# Substitutions in a minibinder against a SPOR domain-containing protein

The target was a SPOR domain-containing protein from the Parcubacteria group, possibly a single domain of the full protein.

Target sequence: MKKTEEKRVWRLEGYDTFEGGHDAFYPIEGEYESESAAQTAARQRLKKLERSQPSSSSGGQSSTGIQDRVYIVRPNGEKYRFSG

The starting design was a helical minibinder of 69 residues: SARREAVRRLEVAVAELEGSEGTPPEGKRVLDAVQRARVDLAPATALSFLERVRRKRREVRAAELRRNQ

Backbone model:
């Protein structure tokens, strides 16, 4: 059975600061029915990323650390960085 | 487990990329797959995959630059 097409969904993308530029974006699985739901998912993603990335106090987030960012993509394609 | 299966799939994808001549689109596709999965992997495992893919992408870029000189 064909799934209902999604016309008003929010999505997440990651941004790989090691790569930089527009090629640094990558899709994250998941579609959300509201901006609030997308923001909740983005917050959870950031928390998980922080556990898997070096911290500034132990050398993480240093000039040699790699920091991924999370962006929320609106249904019209506009995206913005979610900072928490 | 789902995590172990995800690691197996990534290992196959990364090894396949390493063993090929590779192209920028191929490298990007594999990098994206690692990046999507990294939050569910042990940190050391994720960094190992990232380093391998990034090394291969640098090799591909360098080869392209030599051909274009």

The target site combined a strand (Phe25, Tyr26, Pro27), a helical face (Arg45, Lys48, Leu49, Ser52) and several acidic residues (Asp16, Glu19, Asp23, Asp68). The binder met it with its second and third helices. Every structure and binding outcome here was computed, and none was measured. Substitutions always refer to the binder.

## Trial 1: p.Lys28His + p.Arg36Tyr

Both positions lay in helix 2. Lys28 hydrogen-bonded to the target backbone at Asp23 and Phe25, while Arg36 rested on target Pro27 and Ile28 and made a backbone hydrogen bond with Arg45.

The variant's predicted affinity trailed that of the starting design by a wide margin, and it had no reliable pose. Histidine may have lacked lysine's reach, though the tyrosine could equally have been responsible.

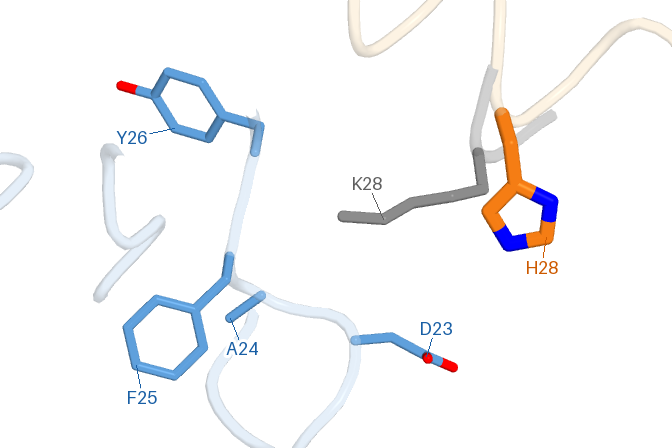
p.Lys28His near target Asp23 and Phe25, with the old side chain gray, the new one orange and target residues blue. Dashes in these pictures mark polar contacts in a single prediction; the text goes by what most predictions agree on, which may be fewer bonds.

## Trial 2: p.Asp32Tyr + p.Val39Leu

In helix 2, Asp32 lay against target Tyr26, and Val39 nestled among target Arg45, Lys48 and Leu49.

The predicted effect on binding was strongly unfavorable. No dependable complex emerged, perhaps because the larger side chains crowded the interface.

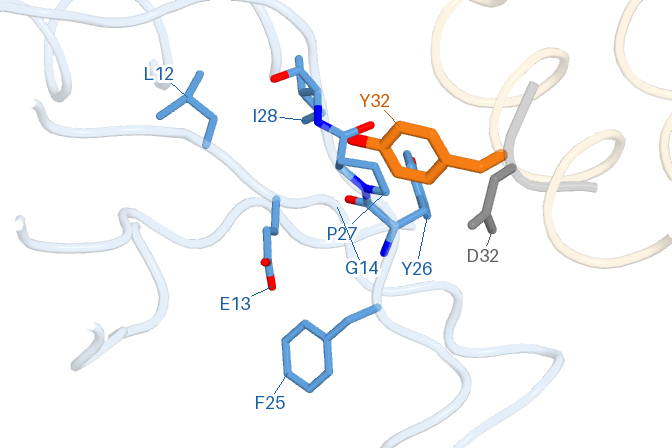
p.Asp32Tyr, overlaid on the earlier pose, near target Tyr26 and Pro27.

## Trial 3: p.Lys28His + p.Gln35Tyr

Lys28 bonded to the target backbone. Gln35, midway along helix 2, hydrogen-bonded to target Asp16, touched Tyr26 and made a backbone hydrogen bond with Arg45.

The pair pushed predicted binding sharply downward and left the pose uncertain. Rigid rings plausibly could not follow the paths of the two flexible polar chains.

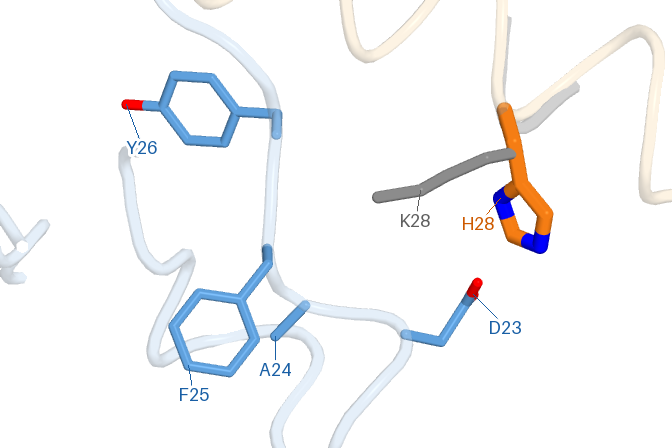
p.Lys28His, overlaid on the earlier pose, near target Asp23 and Phe25.

## Trial 4: p.Gln35Arg + p.Arg36Glu

Gln35 engaged target Asp16 and Tyr26, and Arg36 covered target Pro27 and Ile28.

There was reason to expect much weaker binding. Without a trustworthy pose, the effects of adding a charge at 35 and reversing one at 36 could not be separated.

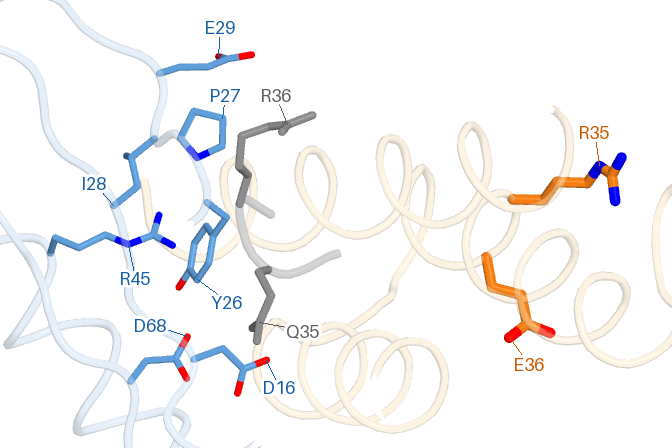
p.Gln35Arg + p.Arg36Glu, overlaid on the earlier pose, near target Asp16, Tyr26 and Pro27.

## Trial 5: p.Lys28Tyr + p.Arg38Gln

Lys28 reached the target backbone at Asp23 and Phe25. Arg38, in helix 2, touched target Leu49 and formed a salt bridge with Asp68.

In the prediction, binding was severely impaired, with no settled placement. Removing two positive charges probably suited this acidic site poorly.

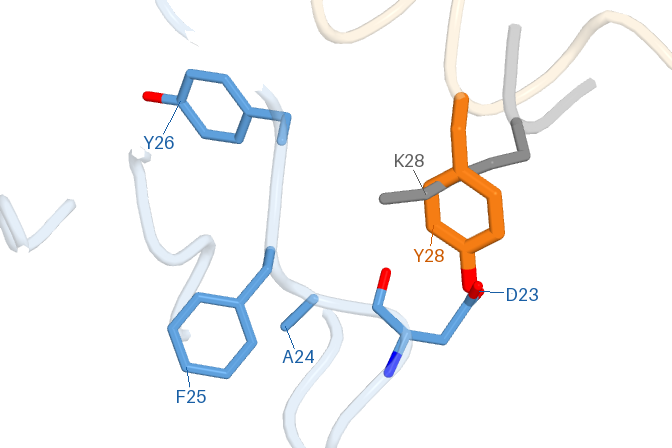
p.Lys28Tyr, overlaid on the earlier pose, near target Asp23 and Phe25.

## Trial 6: p.Lys28Arg + p.Gln35His

Lys28 and Gln35 supplied hydrogen bonds to the target's backbone and Asp16, respectively.

This form was predicted to perform far worse than the best design so far, and could not be placed reliably. Arginine preserved the charge at 28, so either its broader tip or the histidine ring may have fitted badly.

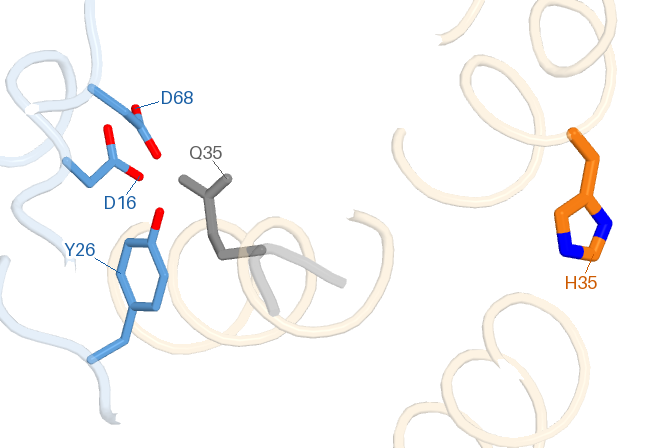
p.Gln35His, overlaid on the earlier pose, near target Asp16 and Tyr26.

## Trial 7: p.Gln35Arg + p.Pro43Ile

Gln35 bonded to target Asp16, while Pro43, at the start of helix 3, touched target Ser52.

Computed affinity fell far short of the best design so far, and no clear pose remained to explain it. Proline restricts the backbone, so its removal might have disturbed the turn between the helices.

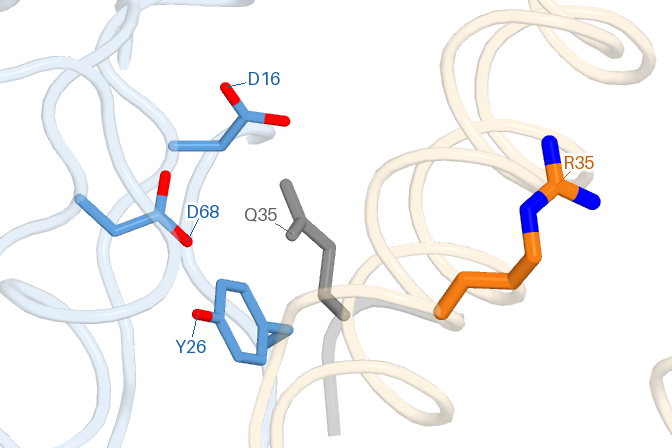
p.Gln35Arg, overlaid on the earlier pose, near target Asp16 and Tyr26.

## Trial 8: p.Arg38Gln + p.Val39Thr

Arg38 paired with target Asp68, and Val39 sat against the target's helical face.

The modelled effect was unfavorable, though milder than in the preceding trials, and the pose was doubtful. Glutamine cannot form a salt bridge, and threonine keeps valine's shape but adds a hydroxyl that may have been unwelcome beside target Leu49.

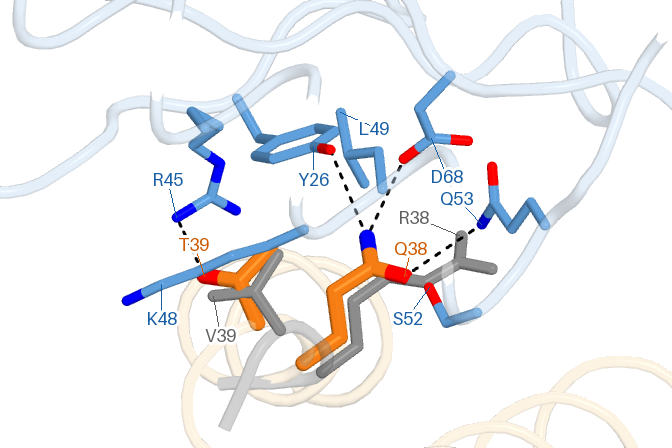
p.Arg38Gln + p.Val39Thr near target Lys48, Leu49 and Asp68.

## Trial 9: p.Leu31Ile + p.Arg57Glu

Leu31, in helix 2, touched target Glu19. Arg57, in helix 3, formed salt bridges with target Glu19 and Asp23.

These substitutions drove predicted binding steeply downward, with no convincing complex. Repulsion between the new glutamate and those two acids was the likeliest reason, although isoleucine was not tested alone.

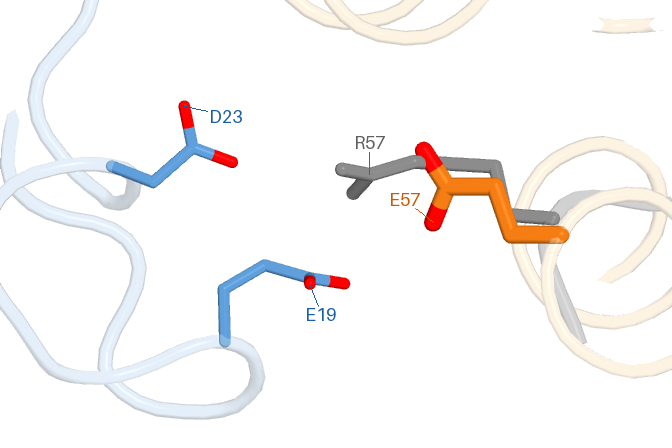
p.Arg57Glu, overlaid on the earlier pose, near target Glu19 and Asp23.

## Trial 10: p.Arg36Ala + p.Arg38Gly

Arg36 lay on target Pro27 and Ile28, and Arg38 spanned target Leu49 and Asp68.

Binding was expected to be much weaker, and the binder's position was unresolved. Such small residues presumably gave up both packing and the salt bridge, and glycine also tends to destabilize helices.

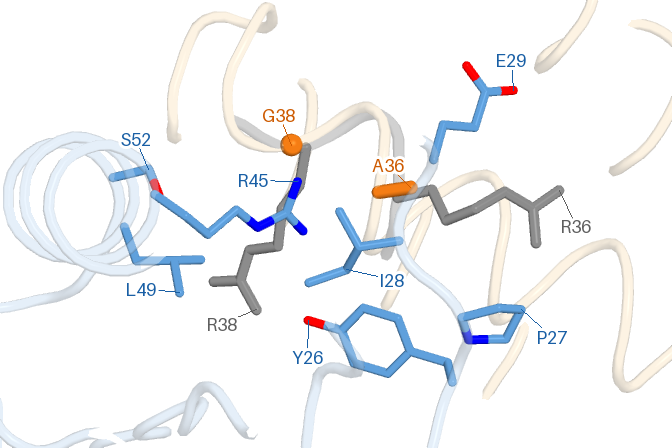
p.Arg36Ala + p.Arg38Gly, overlaid on the earlier pose, near target Pro27, Ile28 and Leu49.

## Trial 11: p.Gln35Tyr + p.Arg36Glu

Gln35 and Arg36 together contacted the target's Asp16 and its stretch from Tyr26 to Ile28.

Modelled binding was heavily impaired, without a credible pose. A stiff ring at 35 may have clashed, or an acid at 36 may have suited the nearby backbone carbonyls poorly.

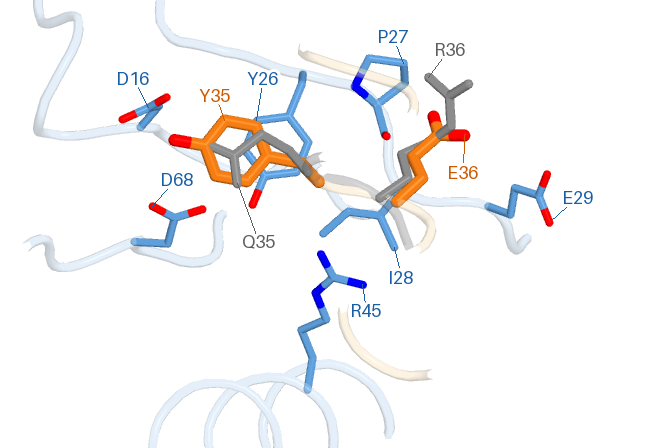
p.Gln35Tyr + p.Arg36Glu, overlaid on the earlier pose, near target Asp16, Tyr26 and Pro27.

## Trial 12: p.Arg38Leu + p.Val39Phe

Arg38 held target Asp68, and Val39 fitted among target Arg45, Lys48 and Leu49.

This form performed far worse in the prediction than the best design so far, and its placement was unreliable. Extra hydrophobic surface apparently could not offset a lost salt bridge, crowding by phenylalanine, or both.

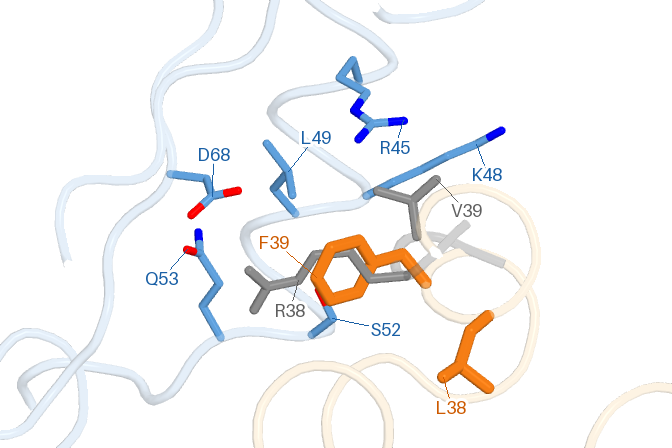
p.Arg38Leu + p.Val39Phe, overlaid on the earlier pose, near target Lys48, Leu49 and Asp68.

## Trial 13: p.Ala33Arg + p.Arg36Gln

Ala33, in helix 2, had no persistent target contact. Arg36 rested on target Pro27 and Ile28.

Predicted affinity exceeded that of the starting design, and both substitutions were carried forward. Gln36 lost the contact with target Ile28 but kept those with Pro27 and Arg45, and added a hydrogen bond to the Pro27 backbone. Its amide, which unlike glutamate can donate a hydrogen bond, plausibly helped. Arg33 made no steady contact, but an indirect contribution remained possible.

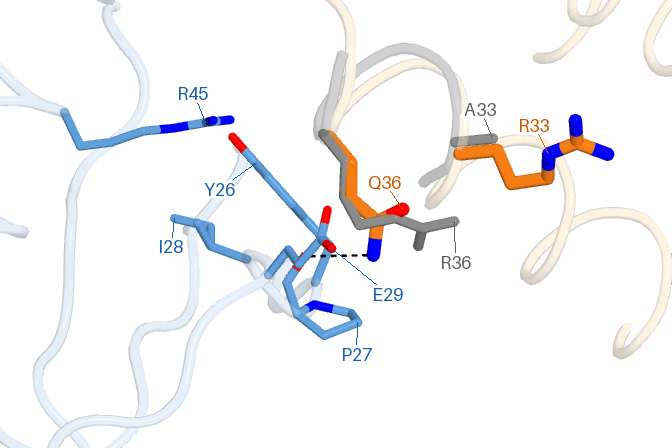
p.Ala33Arg + p.Arg36Gln near target Pro27, Ile28 and Arg45.

## Trial 14: p.Gln35Arg + p.Gln36Tyr

In the new best design, Gln35 engaged target Asp16 and Tyr26, and Gln36 bonded to the target's Pro27 backbone.

The computed effect was strongly unfavorable, leaving no dependable pose. Tyrosine at 36 had also featured in trial 1, suggesting that a bulky ring fitted poorly there.

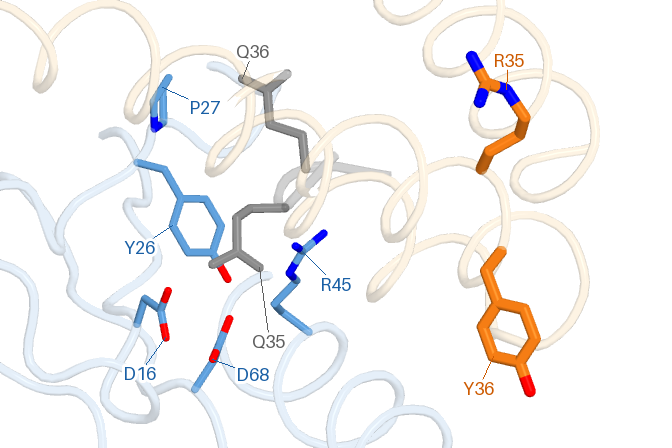
p.Gln35Arg + p.Gln36Tyr, overlaid on the earlier pose, near target Asp16, Tyr26 and Pro27.

## Trial 15: p.Pro25Arg + p.Gln35Arg

Binder Pro25, early in helix 2, made no lasting target contact. Gln35 hydrogen-bonded to target Asp16 and touched Tyr26.

The pair pushed predicted binding sharply upward, and both substitutions were kept. Arg35 formed a salt bridge with target Asp16, packed against Ala24 and Tyr26, and retained the backbone bond with Arg45. It also hydrogen-bonded to the target's Asp23 backbone, a bond that binder Lys28 lost.

A long, positive side chain seemed well matched to this acidic spot. Its poor showing in trials 4, 7 and 14 may therefore have reflected the accompanying substitutions at 36 or 43. However, Arg25, despite making no steady contact, could have altered the helix or overall charge, so the credit remained shared.

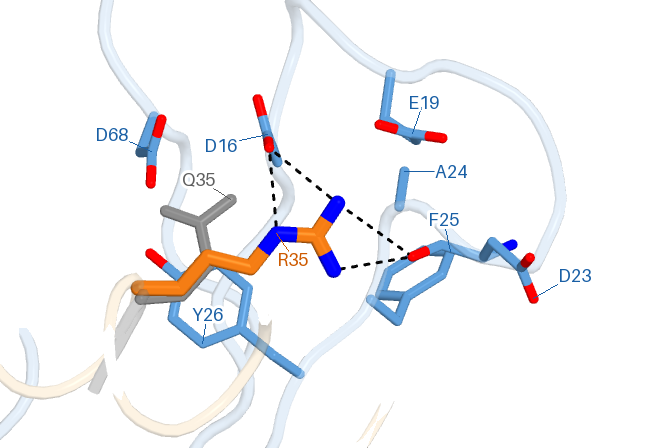
p.Gln35Arg near target Asp16, Asp23, Ala24 and Tyr26.

## Trial 16: p.Arg54Lys + p.Arg57Gln

In helix 3, Arg54 formed salt bridges with target Asp16 and Glu19 and lay on Phe18. Arg57 paired with target Asp23.

There was reason to expect weaker binding than with the best design so far. Lys54 held only target Glu19, and Gln57 made no steady contact, although Gln36 gained one with target Ile28. The lost salt bridges and packing probably explained the decline, since arginine's broad tip spans two acids more readily than lysine's.

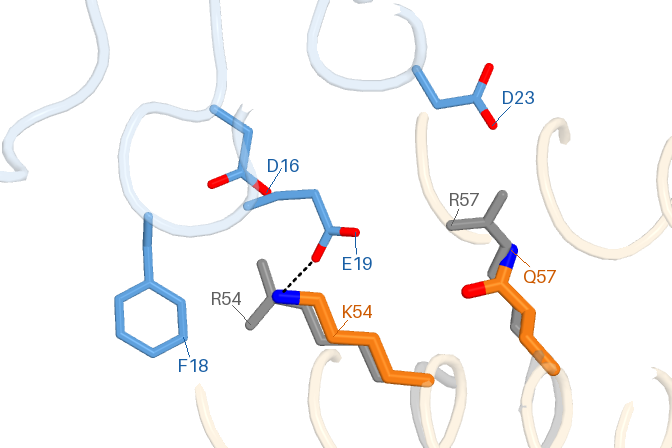
p.Arg54Lys + p.Arg57Gln near target Asp16, Phe18, Glu19 and Asp23.

## Trial 17: p.Lys28Arg + p.Arg35Asp

Lys28 touched target Asp23 and bonded to the Phe25 backbone. Arg35 linked target Asp16, Asp23, Ala24 and Tyr26.

Predicted binding was greatly impaired, and no reliable pose remained. A short acid facing target Asp16 probably replaced attraction with repulsion, though Arg28 may also have contributed.

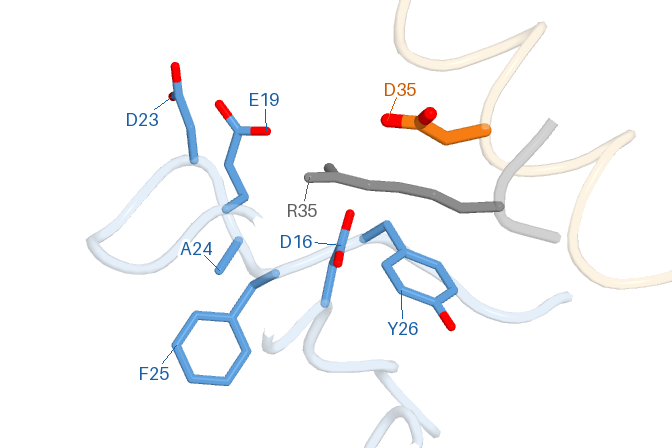
p.Arg35Asp, overlaid on the earlier pose, near target Asp16, Asp23 and Tyr26.

## The best design

The best design came from trial 15 and carried p.Pro25Arg + p.Ala33Arg + p.Gln35Arg + p.Arg36Gln. It was predicted to bind far better than the starting design, with a confidently modelled interface.

Final sequence: SARREAVRRLEVAVAELEGSEGTPREGKRVLDRVRQARVDLAPATALSFLERVRRKRREVRAAELRRNQ

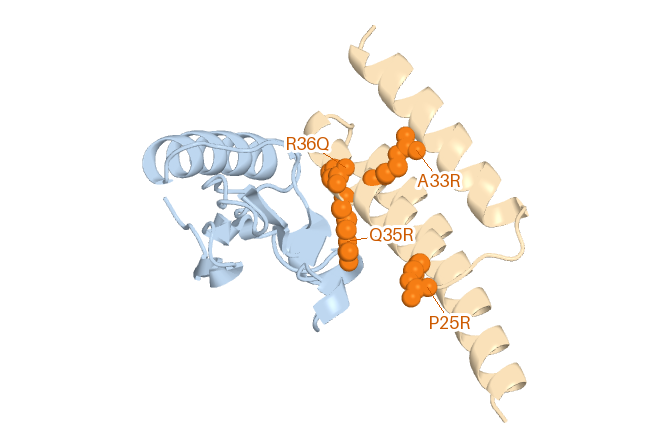
The final complex, with the target pale blue, the binder pale orange and side chains that differ from the start as orange spheres.

## What this target wants from a binder

The predictions favored positive side chains facing the target's acids: binder Arg35 at Asp16, Arg38 at Asp68, Arg54 at Asp16 and Glu19, and Arg57 at Asp23. Along the target strand, they favored hydrogen-bond donors, with binder Lys28 reaching the Phe25 backbone and Gln36 the Pro27 backbone. Compact, nonpolar binder Val39 suited the patch formed by target Arg45, Lys48 and Leu49. Binder Asp32 against target Tyr26 and Pro27, and binder Leu47 against target Thr64, completed the interface.

The predictions disfavored variants with rings at binder positions 28, 32, 35, 36 or 39, or acids at 35, 36 or 57. The same held for variants that replaced Lys28, Arg38, Val39 or Arg54, even with similar residues. Because every trial changed two positions, these preferences were inferred from pairs of substitutions.